# Reading a nanobody interface: substitutions against a bacterial cysteine methyltransferase

The starting design is a nanobody modelled against a bacterial cysteine methyltransferase, with all three of its binding loops (CDRs) touching a patch of helices and neighbouring loops.

Target sequence: MATLPPDEFKRAVYDLTRLIPAGRVSTYGAIARCIGASGASRRVGWALNQCFGEMPPVPAHRVVNRLGLLTGAVHFPVEAPMVDQLRAEGVEVFDNQVMGFDGVFWDPWKAGEW

Starting nanobody: QVQLVETGGGLVQPGGSLRLSCTASGFTFSNVNMHWVRQAPGKGLEWLSGILPGLGSTFYADSVKGRFTISRDNAKNTLYLQMNSLQPDDTAVYFCAKGFALGSVEGADYWGQGTQVTVSS

Here is the predicted structure of the unmutated complex.
Amino acid sequence: MATLPPDEFKRAVYDLTRLIPAGRVSTYGAIARCIGASGASRRVGWALNQCFGEMPPVPAHRVVNRLGLLTGAVHFPVEAPMVDQLRAEGVEVFDNQVMGFDGVFWDPWKAGEW
Amino acid sequence: QVQLVETGGGLVQPGGSLRLSCTASGFTFSNVNMHWVRQAPGKGLEWLSGILPGLGSTFYADSVKGRFTISRDNAKNTLYLQMNSLQPDDTAVYFCAKGFALGSVEGADYWGQGTQVTVSS
Repeated sequence: MATLPPDEFKRAVYDLTRLIPAGRVSTYGAIARCIGASGASRRVGWALNQCFGEMPPVPAHRVVNRLGLLTGAVHFPVEAPMVDQLRAEGVEVFDNQVMGFDGVFWDPWKAGEW
Repeated sequence: QVQLVETGGGLVQPGGSLRLSCTASGFTFSNVNMHWVRQAPGKGLEWLSGILPGLGSTFYADSVKGRFTISRDNAKNTLYLQMNSLQPDDTAVYFCAKGFALGSVEGADYWGQGTQVTVSS
């Protein structure tokens, strides 16, 4: 299985994340699959933790774990918390978890089929 | 239903160029990752290139990097592959695809019938 070089891996993570529509969420695993790196969810998370100075902005707040948990929230700037950014887009969050996850999940693998 | 139709293949001399086209229908083309793959005689599928929607970031296998250029025209629902500096081992049937991962040929949702490219003296 081919693996993108580190710089291309990060670029792919950022560009795939930018595709997630406002009001929808995706997962670290779904993004990893699109990069041909199933099982690389932690690498996706690590790349997203590095994204806050990128232009155009990367909407990392739209990426959660497979249970809808906001496991990346601790890495967000204090002035722009992950939960606040999701709620501003109409995503319901309770107890650090996206509510109604199946209804807001966006799979980058099947984007044109939704 | 999804349809992908490849055109532009043919016979070309070593060092030559071809431009492949893939016309898509049955889905929202502008929202979909699109890919080129090929299959040489007696070989398995080889992922060559992919292009994301939106900003249109492009990715290439090492075997074609610098020689091939993927592009898309969302207004025409068409994917392109410009192939330069072709060599005999580029001889293959070329397919466009949706549902492939970048850098991988594992699992294809849909692909076209393919177009033959033959590089020969």

Residues are numbered sequentially along each chain, without an antibody numbering scheme. In CDR2, Leu52 and Pro53 lie against the target's Asp15, Leu16 and Leu19, while Ser57, Thr58 and Phe59 meet the same helix around its Arg11, Ala12 and Asp15. In CDR3, Ala101 rests on target Cys34 and Trp109, and Leu102 forms a backbone hydrogen bond with that cysteine. Asn31 of CDR1 touches target Gly112, and binder Lys65 and Lys98 form salt bridges with target Glu8 and Glu113, respectively.

All structures and binding outcomes here are computed, with no experiment behind them. Each trial alters the parent sequence, meaning the best nanobody up to that point.

## Trial 1

Problem: If the Phe27→Asn variant were made, would it lose grip on the target?

Solution: No, its predicted grip stays about the same. Neither side chain at this CDR1 position keeps a steady hold on the target, which may explain the tolerance. Elsewhere, binder Lys65 loses its salt bridge to target Glu8 at no evident cost. The parent sequence keeps Phe27.

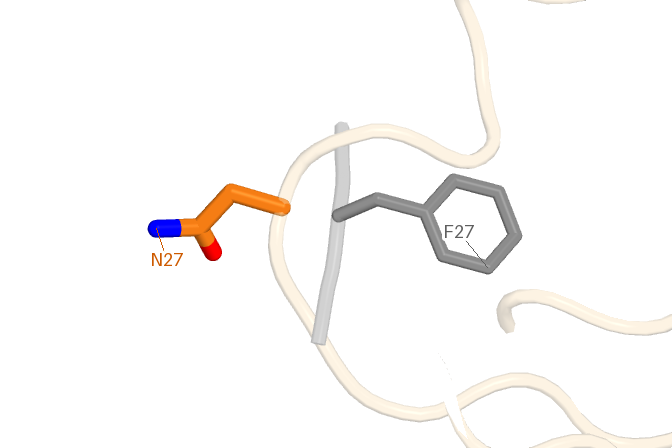
Phe27→Asn, with the old binder laid onto the new pose, the old side chain gray and the new one orange; target residues, blue in close-ups, are too distant to appear. These views use one predicted model apiece and draw its polar contacts as dashes; the discussion ignores those that don't recur across predictions.

## Trial 2

Problem: Say whether Leu102→Arg hurts or helps binding.

Solution: It hurts predicted binding badly. Leucine sits where CDR3 bonds to the backbone of target Cys34, whereas the arginine variant cannot be placed reliably. A long, charged side chain probably suits this largely nonpolar spot poorly. Leu102 stays.

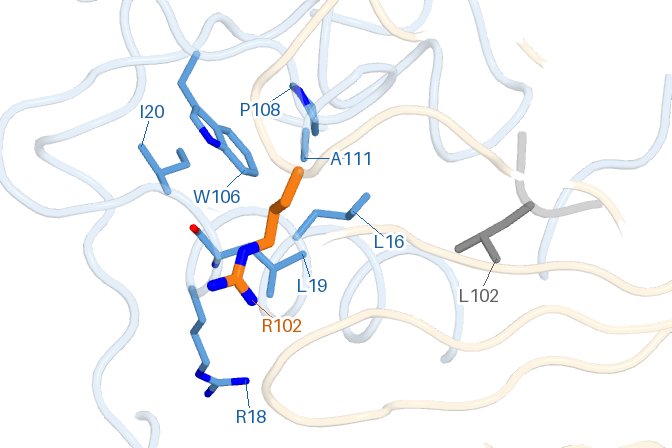
Leu102→Arg, with the variant laid onto the earlier design's pose and target residues including Leu16, Leu19 and Trp106.

## Trial 3

Problem: Indicate whether Pro53→Leu raises, lowers or preserves binding.

Solution: It roughly preserves predicted binding. Leucine keeps this CDR2 position against target Leu19 and also reaches target Ala111. Either nonpolar side chain seems adequate, and the extra reach earns nothing clear, so Pro53 remains.

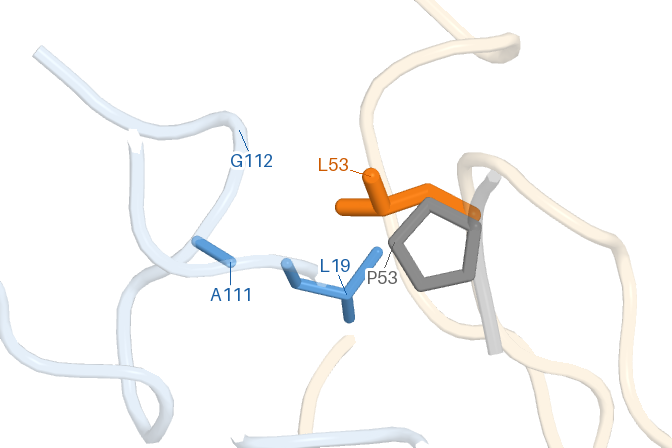
Pro53→Leu with target Leu19, Ala111 and Gly112.

## Trial 4

Problem: Is binding better after Leu55→Gly + Ala101→Ile, or not?

Solution: It is predicted to be worse. In the parent sequence, Leu55 of CDR2 grazes target Arg18 and Pro56, and Ala101 fits against target Cys34 and Trp109. The variant's placement is uncertain. Glycine may loosen CDR2, or branched isoleucine may crowd CDR3, but their effects cannot be separated. Both are dropped.

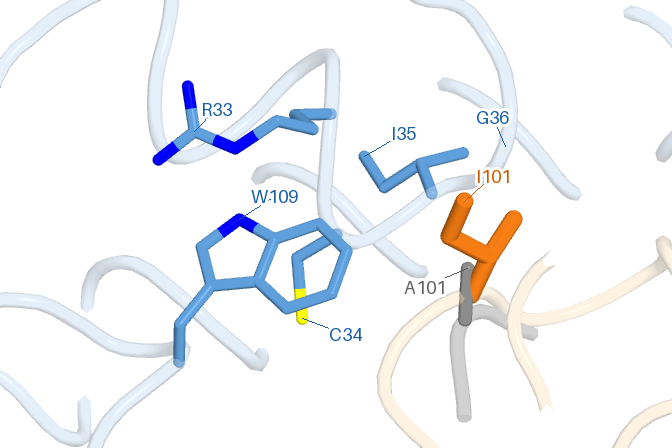
Ala101→Ile with target Arg33 through Gly36 and Trp109.

## Trial 5

Problem: Say whether Phe100→Met raises binding.

Solution: It does, in the prediction. Both side chains at this CDR3 position only brush target Trp109, so the contacts do not explain the gain. Flexible methionine may settle into the loop more easily than a rigid ring. Met100 enters the parent sequence.

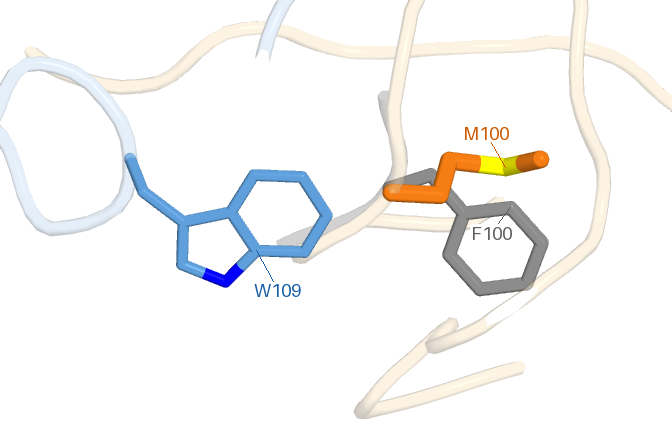
Phe100→Met with target Trp109.

## Trial 6

Problem: Would a Leu52→Tyr + Lys98→Asn variant lose grip on the target?

Solution: Yes, its modelled grip loosens. Tyrosine retains leucine's contact with target Leu16 but loses the one with target Asp15. In CDR3, short, neutral asparagine gives up the salt bridge to target Glu113 and finds no lasting replacement. Either loss could matter, and neither substitution is kept.

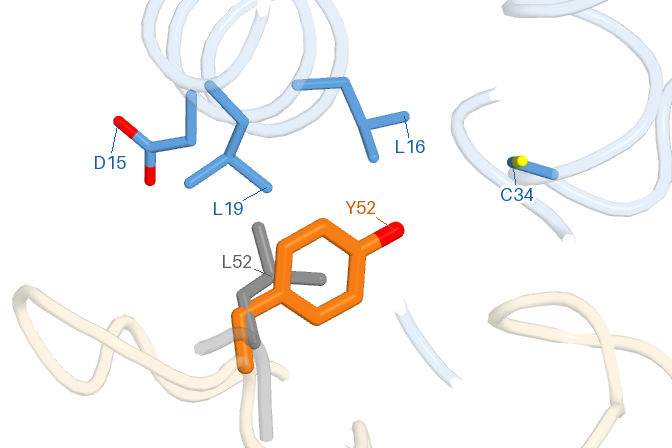
Leu52→Tyr with target Asp15, Leu16, Leu19 and Cys34.

## Trial 7

Problem: Does Met100→Tyr hurt or help binding?

Solution: It hurts, by the computed comparison. Tyrosine skims target Trp109 just as methionine does, while contact with target Gly112 passes from binder Asn31 to Val32. These shifts offer no clear cause, though both aromatic residues tried here now trail methionine. Met100 stays.

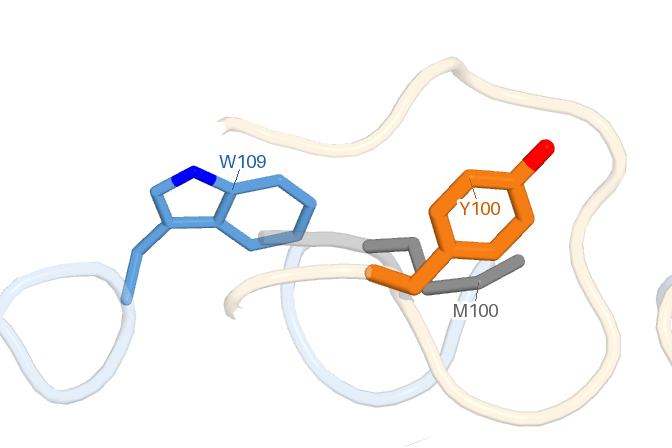
Met100→Tyr with target Trp109.

## Trial 8

Problem: Indicate whether Leu102→Val raises, lowers or preserves binding.

Solution: It lowers predicted binding. Valine keeps the backbone bond to target Cys34 and the contact that leucine now has with target Leu4, and even adds target Ile35. The contacts alone do not account for the decline, but a shorter side chain branching near the backbone may fill the space less well. Leu102 is retained.

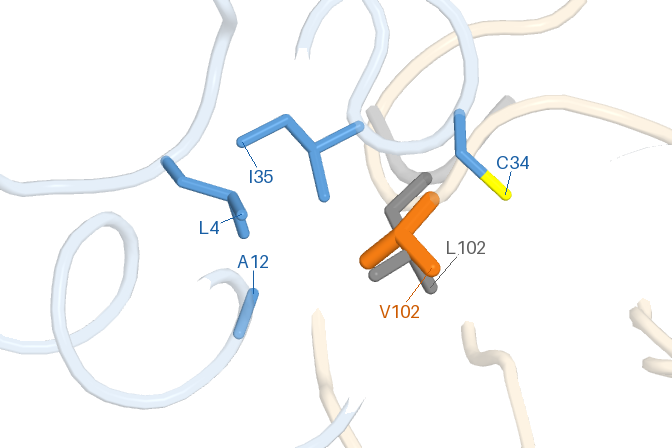
Leu102→Val with target Leu4, Ala12, Cys34 and Ile35.

## Trial 9

Problem: Is binding better after Thr58→Glu + Leu102→Met, or not?

Solution: It is predicted to be far worse. Both original residues make backbone hydrogen bonds, Thr58 to target Arg11 and Leu102 to target Cys34, and the variant has no dependable binding position. The new charge in CDR2 or the loss of leucine's branched shape could be responsible. The parent sequence is unchanged.

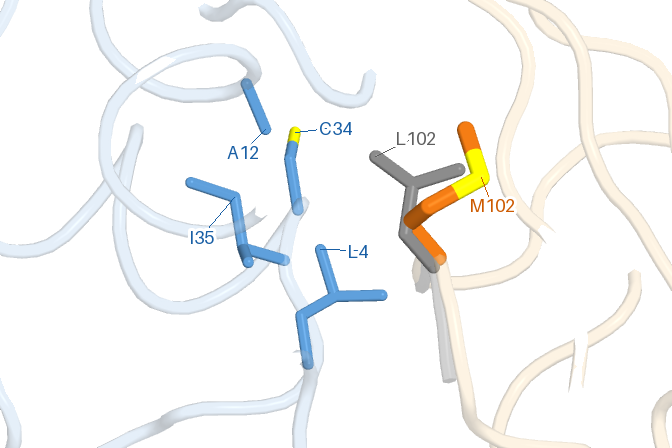
Leu102→Met with target Leu4, Ala12, Cys34 and Ile35.

## Trial 10

Problem: Say whether Ala101→Leu raises binding.

Solution: It doesn't; predicted binding falls sharply. Alanine's methyl group nestles against target Cys34 and Trp109, and with leucine the arrangement of the complex becomes doubtful. Since both residues are nonpolar, size is the likely obstacle. Ala101 stays.

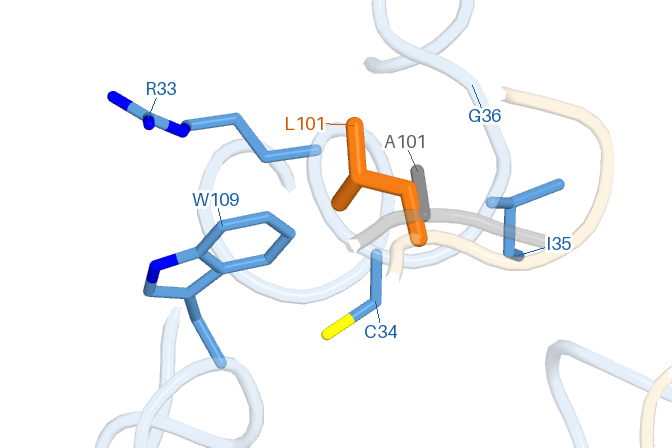
Ala101→Leu with target Arg33 through Gly36 and Trp109.

## Trial 11

Problem: If the Leu52→Gln variant were made, would it lose grip?

Solution: Yes, its expected grip loosens greatly. Leucine covers target Asp15 and Leu16, while glutamine yields no trustworthy fit. Burying an amide is costly without hydrogen-bond partners, so this part of the helix probably needs a hydrocarbon side chain. Glutamine is set aside.

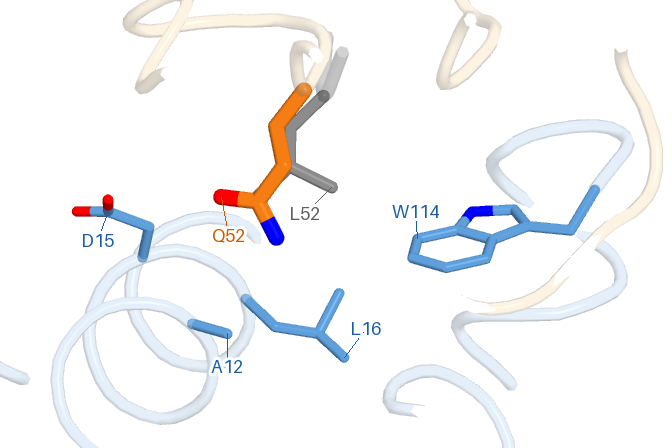
Leu52→Gln with target Ala12, Asp15, Leu16 and Trp114.

## Trial 12

Problem: Say whether Ser57→Asp + Asp109→Met hurts or helps binding.

Solution: The pair hurts predicted binding severely, leaving the nanobody's position unresolved. Ser57 hydrogen-bonds to target Asp15, so an aspartate there could bring two negative charges together. Binder Asp109, in CDR3, only grazes target Trp109, yet its replacement may also contribute. Neither is carried forward.

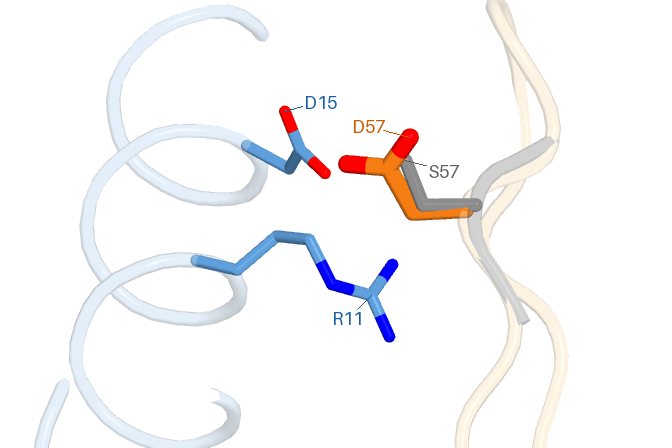
Ser57→Asp, with the variant laid onto the earlier design's pose, and target Arg11 and Asp15.

## Trial 13

Problem: Does Ala101→Phe + Leu102→Phe raise, lower or preserve binding?

Solution: It lowers computed binding by a wide margin. The original pair lies against target Leu4, Cys34 and Trp109, and no convincing complex emerges with two rings in its place. Crowding would agree with the earlier result for leucine at 101, although neither ring is tested alone. Both are discarded.

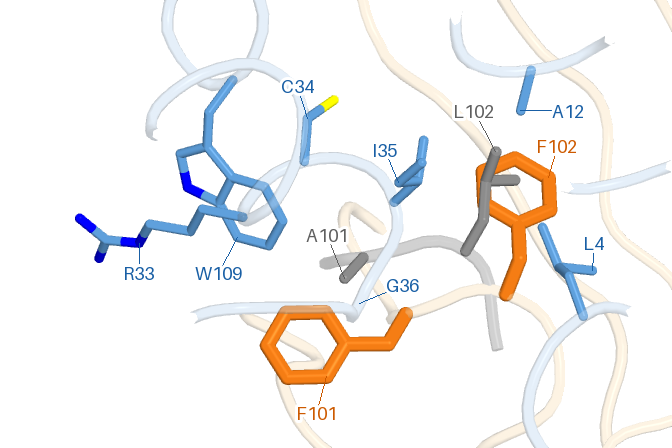
Ala101→Phe + Leu102→Phe with target residues including Leu4, Cys34, Ile35 and Trp109.

## Trial 14

Problem: Is binding better after Val32→Ala + Asn33→Val, or not?

Solution: Yes, it is predicted to be far better. These CDR1 residues hardly meet the target: position 32 brushes its Ala111 before and after, and position 33 loses faint contacts with its Leu16 and Pro108.

The gains appear elsewhere. Binder Thr28 takes over from Asn31 against target Gly112 and forms a backbone-to-backbone hydrogen bond with it, while binder Lys98 settles against target Glu113. The pair may reshape how CDR1 sits, though neither substitution can be credited alone. Both join the parent sequence.

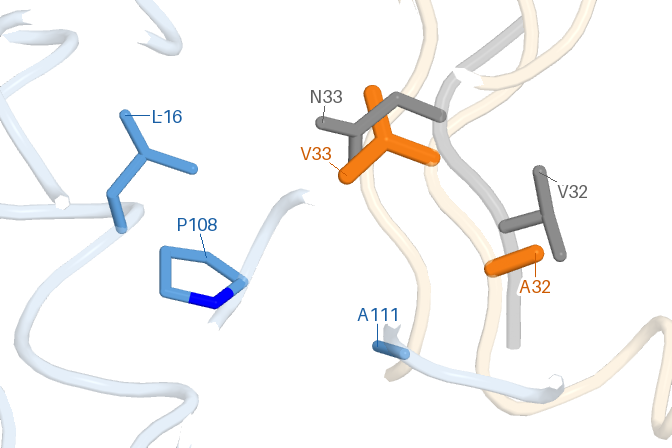
Val32→Ala + Asn33→Val with target Leu16, Pro108 and Ala111.

## Trial 15

Problem: Say whether Ser57→Tyr raises binding.

Solution: It doesn't; modelled binding drops. Tyrosine leans on target Arg11 but gives up serine's hydrogen bond to target Asp15. Binder Thr58 and Phe59 lose their own contacts with that arginine, and binder Ala101 leaves target Cys34. The large ring appears to displace its neighbours, so Ser57 stays.

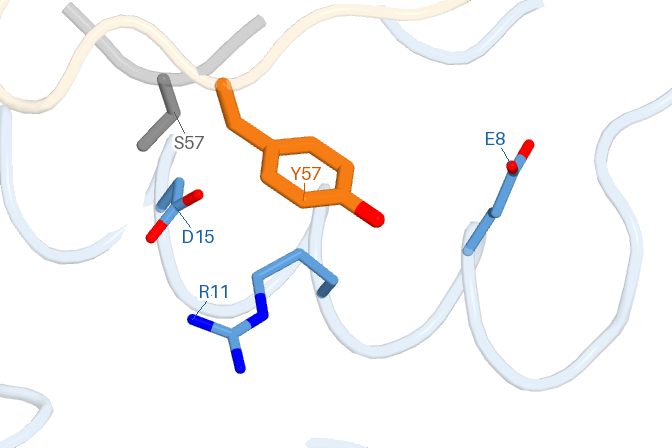
Ser57→Tyr with target Glu8, Arg11 and Asp15.

## Trial 16

Problem: Would the Leu52→Ile variant lose grip on the target?

Solution: No, its predicted grip tightens. Isoleucine keeps target Asp15 and Leu16 and adds target Ala12 and Leu19, on the adjoining helical turns. It is the same size as leucine, so its branching probably matches the surface better.

Elsewhere, binder Phe27 meets target Glu113, binder Tyr110 hydrogen-bonds to that glutamate, and binder Phe59 reaches target Glu8, although binder Ala101 slips off target Cys34. Ile52 enters the parent sequence.

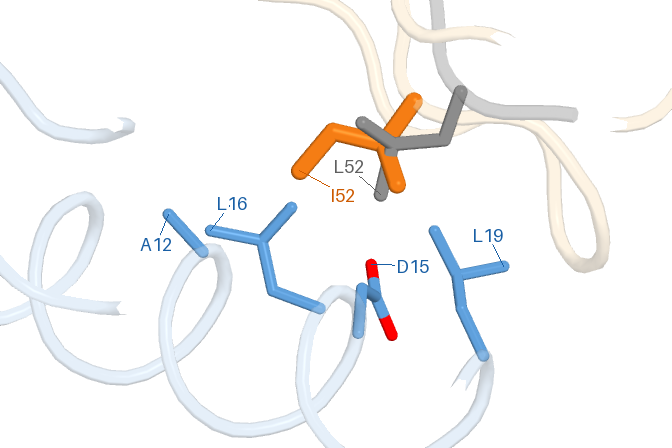
Leu52→Ile with target Ala12, Asp15, Leu16 and Leu19.

## Trial 17

Problem: Say whether Leu102→Asp + Gly103→Tyr hurts or helps binding.

Solution: It hurts greatly in the prediction. In the parent sequence, Leu102 touches target Ile35 and bonds to the backbone of target Cys34, while Gly103 bonds to that of target Ala2. The variant cannot be positioned with confidence. Aspartate may bury a charge, and tyrosine may prevent a loop shape that glycine allows. Neither is kept.

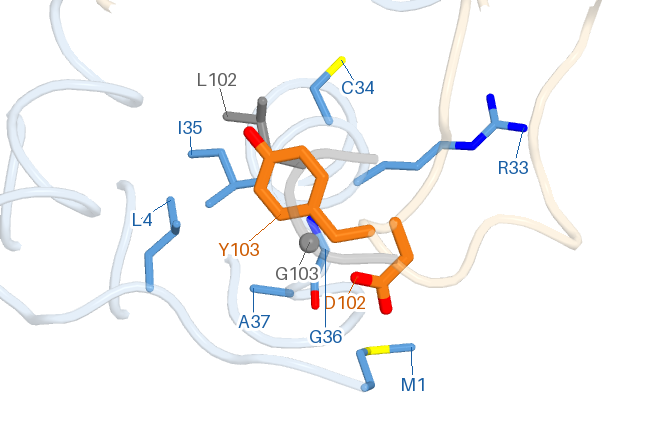
Leu102→Asp + Gly103→Tyr, with the variant laid onto the earlier design's pose and target residues including Met1, Leu4, Cys34 and Ile35.

## Trial 18

Problem: Indicate whether Ala101→Pro raises, lowers or preserves binding.

Solution: It approximately preserves predicted binding. Proline maintains the contact with target Trp109 and adds target Gly36. Its compact ring seems to fit where the longer leucine does not. With no clear advantage to proline, Ala101 remains.

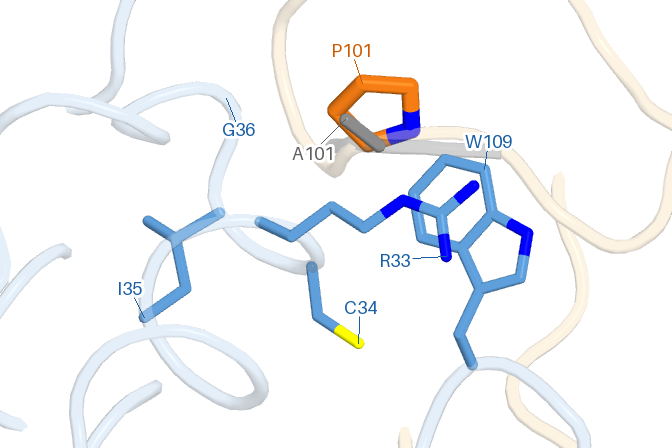
Ala101→Pro with target Arg33 through Gly36 and Trp109.

## Trial 19

Problem: Is binding better after Asn31→Leu, or not?

Solution: Not better; computed binding is about unchanged. Asparagine in CDR1 lightly touches target Ala111 and Gly112, and leucine rests more fully on that glycine. Glycine offers little nonpolar surface to bury, which may limit the benefit. Asn31 stays.

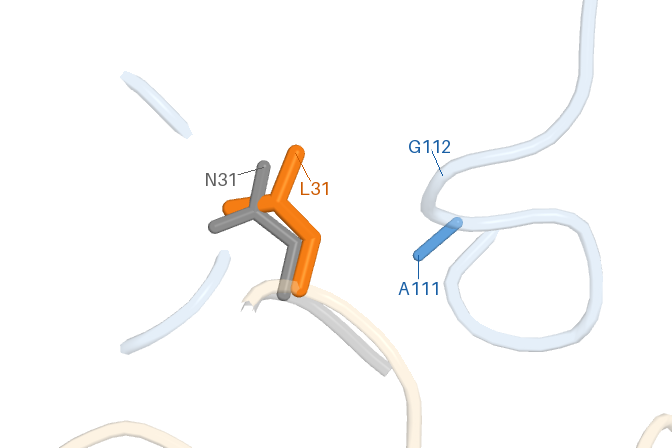
Asn31→Leu with target Ala111 and Gly112.

## What this target wants from a binder

The best design overall carries Val32→Ala + Asn33→Val + Leu52→Ile + Phe100→Met. It is predicted to bind far better than the start, with a confidently modelled interface.

Final nanobody: QVQLVETGGGLVQPGGSLRLSCTASGFTFSNAVMHWVRQAPGKGLEWLSGIIPGLGSTFYADSVKGRFTISRDNAKNTLYLQMNSLQPDDTAVYFCAKGMALGSVEGADYWGQGTQVTVSS

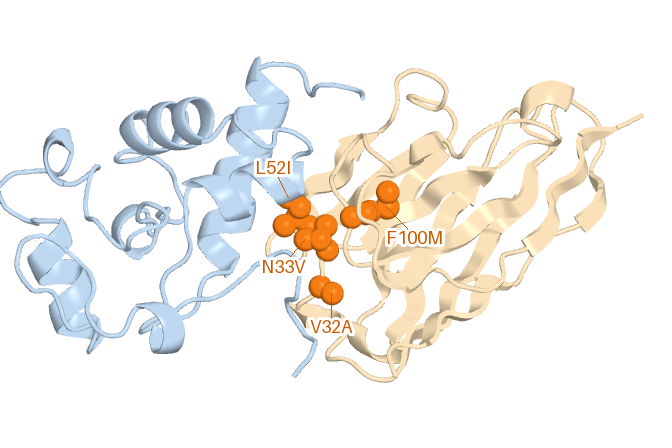
The whole final complex, with the target pale blue, the binder pale orange and the side chains that differ from the start as orange spheres.

Along the target helix from Glu8 to Leu19, the predictions favor close nonpolar packing by CDR2 beside a few polar links. Binder position 52 does best with isoleucine, position 53 accepts proline or leucine, and Phe59 covers more of the helix. Small, polar Ser57 bonds to target Asp15, next to the backbone bond from binder Thr58 to target Arg11.

Around target Cys34, Ile35 and Trp109, they favor a CDR3 with methionine at 100, compact alanine or proline at 101, and leucine at 102. Binder Leu102 and Gly103 attach this loop through backbone hydrogen bonds.

At the target's tail, Gly112 pairs with the backbone of binder Thr28, and target Glu113 takes a salt bridge from binder Lys98 and a hydrogen bond from binder Tyr110. The binder's Ala32 and Val33 are favored together, apparently through an indirect effect on this region.

The predictions argue against glutamine at binder position 52, tyrosine at 57, aromatic rings at 100, leucine-sized bulk at 101, and arginine or valine at 102. Acidic residues at 57, 58 or 102 and the loss of Lys98 are also suspect, though each appears only alongside another substitution. Throughout, the predictions favor a side chain that fits its space over one that merely touches more of the target.